User: The target is isoform 2 of BTB/POZ domain-containing protein 19 from Boreoeutheria, possibly just one domain of it.

Its sequence: MEPLGLVVHGKAEPFSAALRSLVNNPRYSDVCFVVGQERQEVFAHRCLLACRCNFFQRLLGTEPGPGVPSPVVLSTVPTEAFLAVLEFLYTNSVKLYRHSVLEVLTAAVEYGLEELRELCLQFVVKVLDVDLVCEALQHFWRPRRADQEVRRSRPSWLTRWP

The starting 66-residue minibinder: PSELRKKLEKGDRKFLYDVFIIAEKMVQRATDSEYERMLRALEQNPDYAEVKEDIKRMWRERKARQ

Computed backbone of the complex, before any changes:
Amino acid sequence: MEPLGLVVHGKAEPFSAALRSLVNNPRYSDVCFVVGQERQEVFAHRCLLACRCNFFQRLLGTEPGPGVPSPVVLSTVPTEAFLAVLEFLYTNSVKLYRHSVLEVLTAAVEYGLEELRELCLQFVVKVLDVDLVCEALQHFWRPRRADQEVRRSRPSWLTRWP
Amino acid sequence: PSELRKKLEKGDRKFLYDVFIIAEKMVQRATDSEYERMLRALEQNPDYAEVKEDIKRMWRERKARQ
Repeated sequence: MEPLGLVVHGKAEPFSAALRSLVNNPRYSDVCFVVGQERQEVFAHRCLLACRCNFFQRLLGTEPGPGVPSPVVLSTVPTEAFLAVLEFLYTNSVKLYRHSVLEVLTAAVEYGLEELRELCLQFVVKVLDVDLVCEALQHFWRPRRADQEVRRSRPSWLTRWP
Repeated sequence: PSELRKKLEKGDRKFLYDVFIIAEKMVQRATDSEYERMLRALEQNPDYAEVKEDIKRMWRERKARQ
């Protein structure tokens, strides 16, 4: 008979708070992102990103390159949304706001973060009104525009998705 | 079944699926006044013609269940 063991848990909030303190903190940081149109520097920790997110695992690899580290450019995500993604990856929780939730949802889909995507959708449904529906359409619905015609066929990014 | 729904399910377009979920939830909870306002807003952009028709269909189905 195998010995009995019990899983016991420490307090969640102090644990979460300690990890939250590392969000955009150069202390122990081993990667720097240049984020958004403002090209804001955001410091992060490869081990946390890679273990929590397959997108970042593939983007960053297992080892930094030789020589002086180059920043990783993420030009399409606003800084506020990227910091929300980091908070979620580090602490498994995030505060969502109506003004930014569609950008966080966009990032969650792009980074393959299914649980964060579902949480963003739940938040959108909770605060939903006609104006937010229209904002979501404006934000996401582009397959019929002339500059988006390729989107009606199988787009090239779908050939890289399993 | 809606052609848009079929495209969403077949086309692996997560953003379009999210839009469908958002629209469906709005139709489930909207008052008559909110529904009419939503249709007027959607009519202003012809890019939304398919979404508008799916919203009308969902509204008719909801009313049929009442």

What is the site like?

Expert: It is mostly helical, with a hydrophobic surface that includes target L121, V124, V130, V133, L137, F140 and W141, alongside charged E114, R117 and D131. The binder meets it largely through helix 2, with further contacts from its other helices and a loop. Residues numbered above 100 here are the target's, and the rest are the binder's. Every structure and every effect on binding described here comes from computation rather than measurement.

User: What does V19A do in binder helix 2?

Expert: V19A is predicted to strengthen binding, and this mutant becomes the current lead. Valine lies against target L137 and F140, whereas alanine reaches only F140. The binder shifts, and its M38 leaves V130. Lost contacts do not explain a gain, but a smaller side chain may let the helix settle more comfortably.

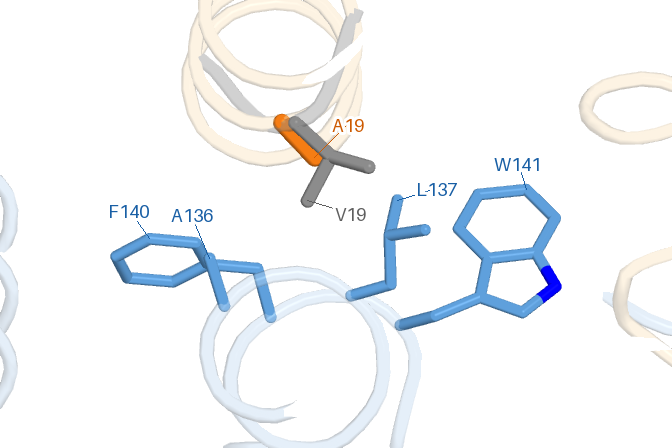
V19A beside target A136, L137, F140 and W141, with the old side chain gray, the new one orange and target residues blue. In every panel, a dashed line is a polar contact in that particular model; the text goes by what most predictions agree on, which may be fewer bonds.

User: How about the loop swaps R13F and D47T together?

Expert: The ranking hardly moves, so neither is kept. Position 13 has no stable target contact with either side chain. D47 makes a backbone hydrogen bond to target W141, which threonine only grazes, suggesting that this bond is dispensable.

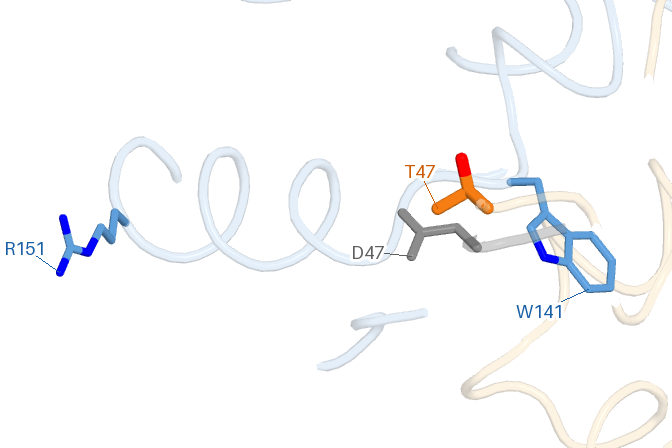
D47T with target W141 and R151.

User: And R5L with E9Y, in helix 1?

Expert: This mutant ranks about level with the current lead, which stays. Neither position engages the target consistently before or after. The binder moves and again loses the D47 backbone bond to W141, at no evident cost.

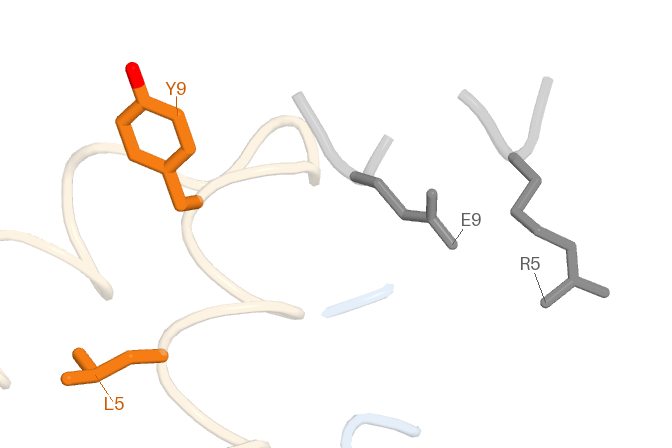
R5L and E9Y, with the old binder overlaid on the new pose and no target residue near enough to draw.

User: What happens with I22L in helix 2 plus Y48M in the loop?

Expert: The pair underperforms in silico. I22 nestles among target L121, V124, V133 and A136, while leucine retains only V124. Methionine at 48 preserves tyrosine's contacts with L137 and W141 but loses Q138, including a hydrogen bond to its backbone. Binder A19 picks up L137. Either swap, or both, could account for the drop.

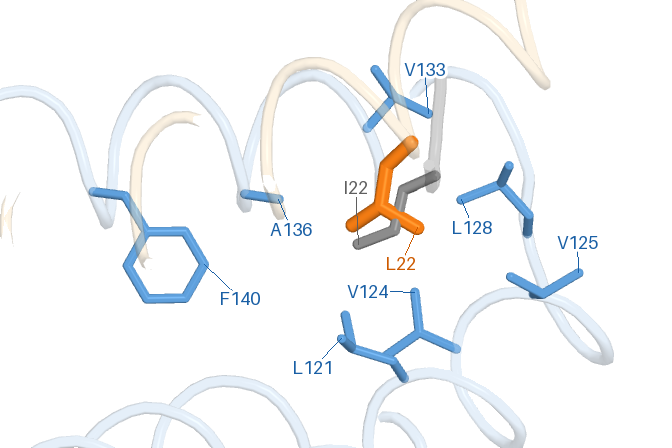
I22L among target L121, V124, V133 and A136.

User: What about E34Q in helix 3?

Expert: It ranks lower. Glutamate and glutamine both touch target V130, so that contact does not explain it. As the binder shifts, Y17 gains R117, but R29 loses its hydrogen bond to the L128 backbone. Removing the charge may act indirectly, through how the helices sit.

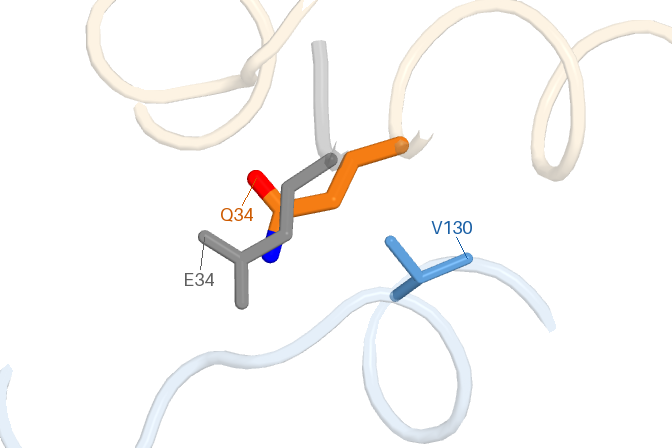
E34Q next to target V130.

User: And R37F, in the same helix?

Expert: R37F is predicted to weaken binding. Arginine both rests against target V130 and forms a salt bridge with D131. Phenylalanine supplies only the V130 contact, and binder M38 also loses V133. This spot seems to suit a hydrocarbon stem with a positive tip.

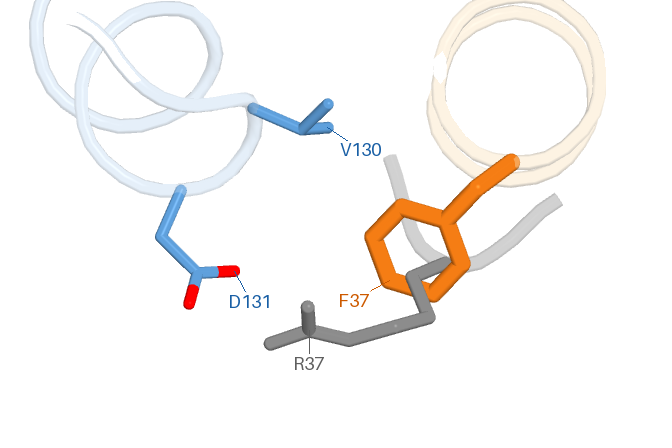
R37F with target V130 and D131.

User: How does I22Y fare?

Expert: It ranks far lower. Where isoleucine fits against target L121, V124, V133 and A136, the tyrosine mutant cannot be placed reliably, so its contacts are unknown. A bulky ring with a hydroxyl is plausibly too much for this hydrophobic patch.

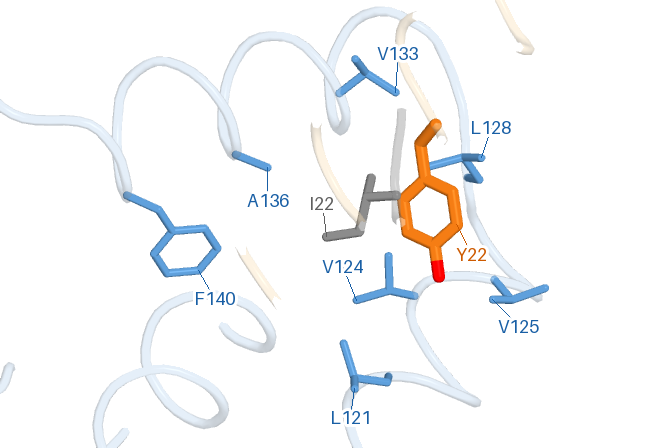
I22Y amid target L121, V124, V133 and A136.

User: What does M38Y do in helix 3?

Expert: This mutant underperforms the current lead in silico. Methionine touches target V133, and tyrosine adds V130, C134 and L137. However, binder M26 loses D129, and R29 loses both its packing and its hydrogen bond with L128. The ring may gain local contact at the price of displacing helix 2.

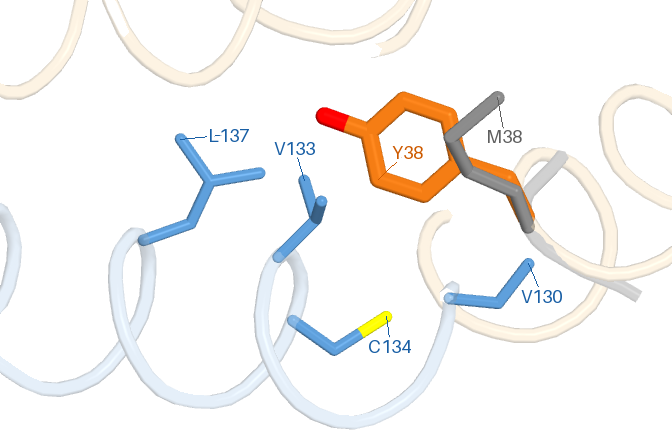
M38Y facing target V130, V133, C134 and L137.

User: What if L8W in helix 1 comes with K14E in helix 2?

Expert: Predicted binding weakens. Position 8 makes no lasting target contact either way. Position 14 stays against target V109, but reversing its charge removes the salt bridge with E114. That is a plausible cause, although an effect of the tryptophan cannot be separated out.

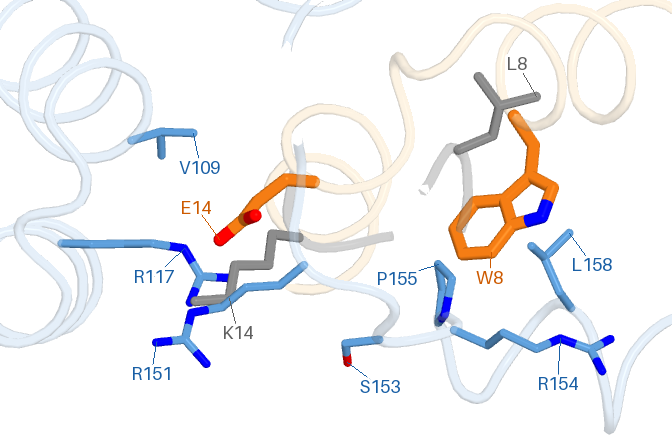
K14E and L8W, with target residues including V109, R117, R151 and R154.

User: And I22R?

Expert: It is predicted to weaken binding sharply. The complex becomes too uncertain to show what replaces isoleucine's contacts. Burying a long, charged side chain among target L121, V124 and V133 would probably be costly, because it must shed water with little compensation.

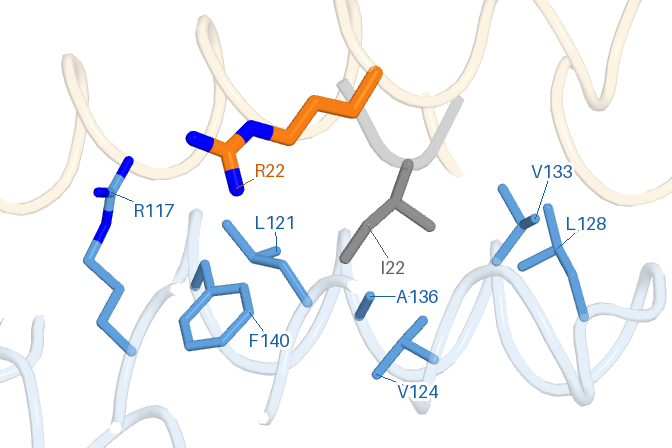
I22R overlaid on the earlier design's pose, near target R117, L121, V124 and V133.

User: What about M26K, a turn further along helix 2?

Expert: M26K ranks far below the current lead. Methionine lies across target L128, D129, V130 and V133, and no dependable arrangement emerges with lysine. Although similarly long and flexible, lysine carries a charge that likely suits this mostly nonpolar spot poorly, even with D129 nearby.

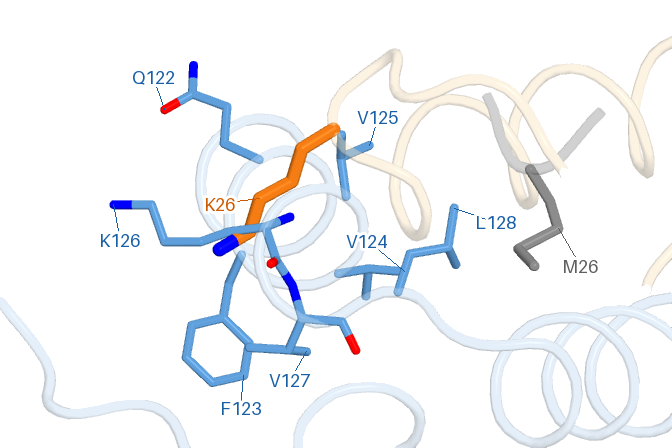
M26K superimposed on the earlier design's pose, with target Q122 through L128.

User: Does the loop swap D47L change anything?

Expert: Predicted binding is essentially unchanged, and the swap is not kept. The backbone hydrogen bond to target W141 goes, and leucine merely brushes W141 and P143. Together with the mutant carrying threonine here, this suggests a tolerant position.

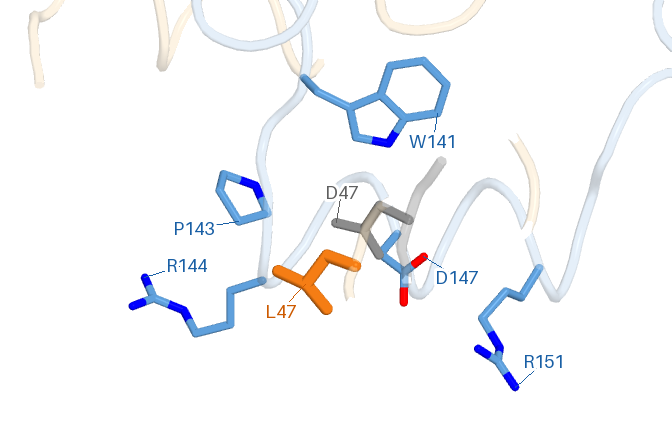
D47L near target W141, P143, R144, D147 and R151.

User: How does E34L compare?

Expert: It underperforms badly in silico. Glutamate contacts target V130, but the leucine mutant has no trustworthy placement. A neighboring valine might seem to invite leucine, yet both glutamine and leucine fall short here. Glutamate's charge may help organize the binder, perhaps through nearby R37, though the target contacts do not establish that.

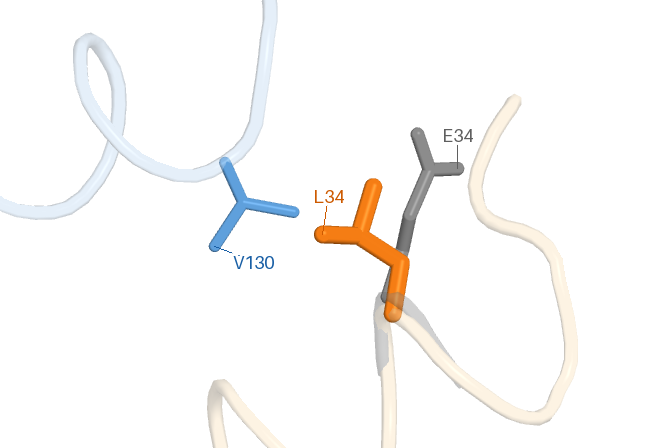
E34L laid over the earlier design's pose, beside target V130.

User: And R29E in helix 2?

Expert: Binding is expected to weaken greatly. Arginine leans on target L128 and hydrogen-bonds to its backbone, while the mutant's position on the target is unresolved. Glutamate is shorter and cannot donate a hydrogen bond to a backbone carbonyl, so the swap probably removes an anchor.

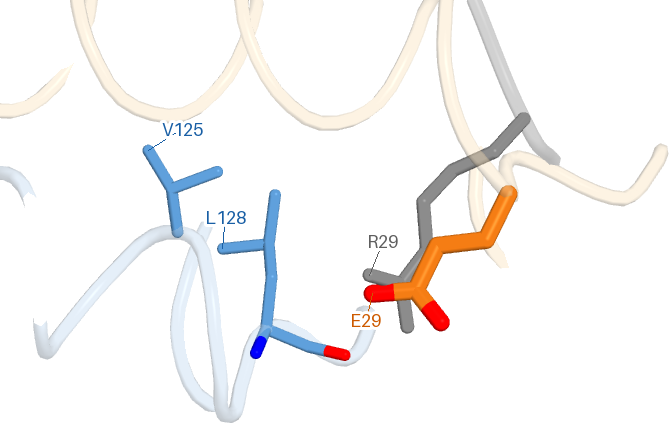
R29E placed on the earlier design's pose, with target V125 and L128.

User: What about I22L with K25M, both in helix 2?

Expert: This mutant ranks higher and becomes the current lead, adding both swaps to V19A. Leucine again keeps only V124 of isoleucine's partners, and methionine touches target V125 as lysine does. R29 loses its packing against L128, and D47 its backbone bond to W141, so the contacts show no obvious gain. Methionine may simply be a better nonpolar neighbor for V125. Since I22L ranks lower with Y48M and higher with K25M, the accompanying swap matters, but leucine's own effect remains unknown.

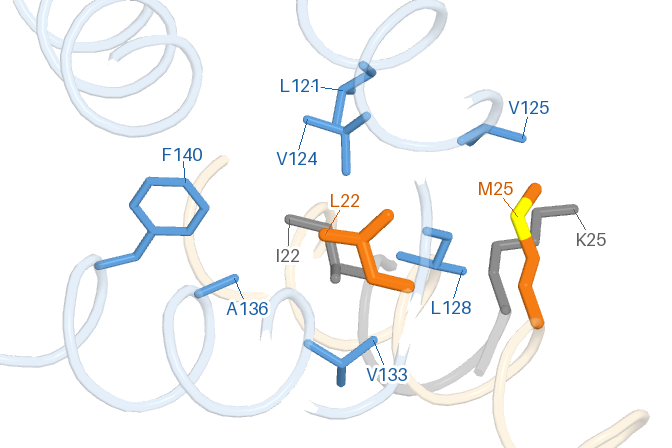
I22L and K25M, with target residues including L121, V124, V125 and L128.

User: How does Y17Q do, also in helix 2?

Expert: It ranks below the current lead. Tyrosine only skims target R117, and glutamine only skims S153, which explains little. Elsewhere, A19 gains L137 and Y48 gains Q138, while M38 loses V133 and Y48 loses a hydrogen bond to the L137 backbone. Y17 may influence how the whole binder sits.

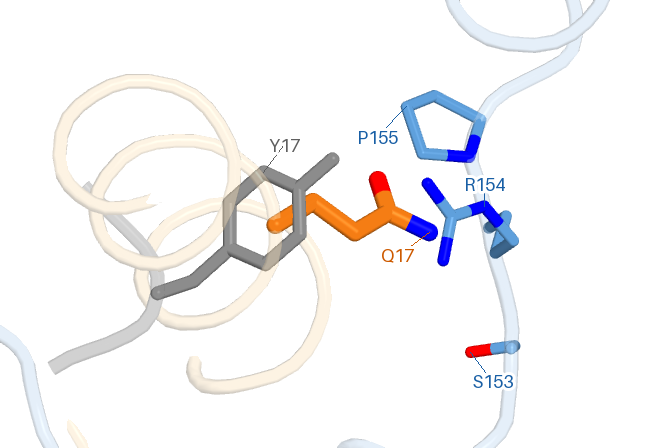
Y17Q near target S153, R154 and P155, with the old binder overlaid on the new pose.

User: What does R13D do, in the loop before helix 2?

Expert: It outperforms in silico by a wide margin and joins the current lead. Neither arginine nor aspartate holds a steady target contact, but the binder shifts so that D18 gains F140 and L22 gains L121. Aspartate might stabilize the start of the helix or ease repulsion from the target's arginine-rich tail. The neutral result for the mutant containing R13F hints that removing arginine alone is not enough.

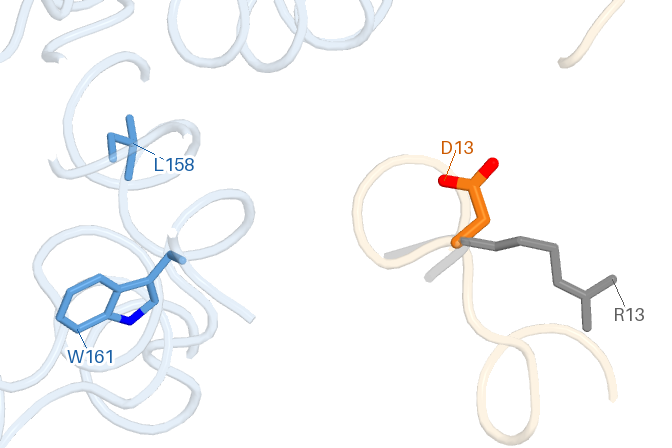
R13D with target L158 and W161.

User: And F15R in helix 2?

Expert: F15R is predicted to weaken binding and is not kept. Phenylalanine spreads over target T106, V109, F140 and P143, whereas arginine retains only F140. A flexible, charged chain seems a poor substitute for a flat ring on this largely nonpolar surface.

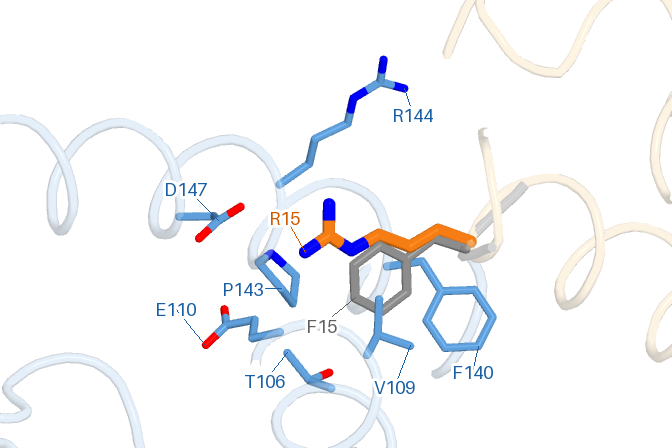
F15R among target residues including T106, V109, F140 and P143.

User: Which design ranks best overall?

Expert: The mutant carrying R13D, V19A, I22L and K25M, which ranks far higher than the start and has a confidently predicted interface.

Its sequence: PSELRKKLEKGDDKFLYDAFILAEMMVQRATDSEYERMLRALEQNPDYAEVKEDIKRMWRERKARQ

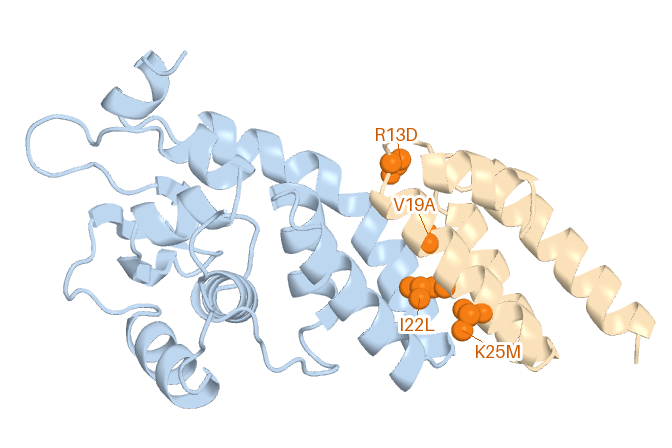
The whole final complex, with the target pale blue, the binder pale orange and side chains that differ from the start as orange spheres.

User: So what does this target want from a binder?

Expert: The predictions favor a closely fitted hydrophobic face on helix 2. That means an aromatic F15 against target V109 and F140, a small A19 beside F140, a branched aliphatic residue at 22 against L121 and V124, and M26 over V130 and V133. Methionine at 25 is favored in combination with L22. Beyond that helix, M38 meets V133, while L42 and Y48 cover L137.

Around this face, they favor specific polar partners: binder D18 with target R117, R37 with D131, and hydrogen bonds from R29 and Y48 to the target backbone. They also prefer aspartate at 13, tyrosine at 17 and glutamate at 34, for reasons that direct contacts leave unclear. Positions 5, 9 and 47 appear tolerant of the swaps tried.

The predictions argue against positive charge at 15, 22 or 26, tyrosine at 22 or 38, reversing the charge at 29 and possibly 14, and removing it at 34 or 37. A larger side chain that touches more of the target can still rank lower, so each swap is best judged by how the whole modelled interface responds.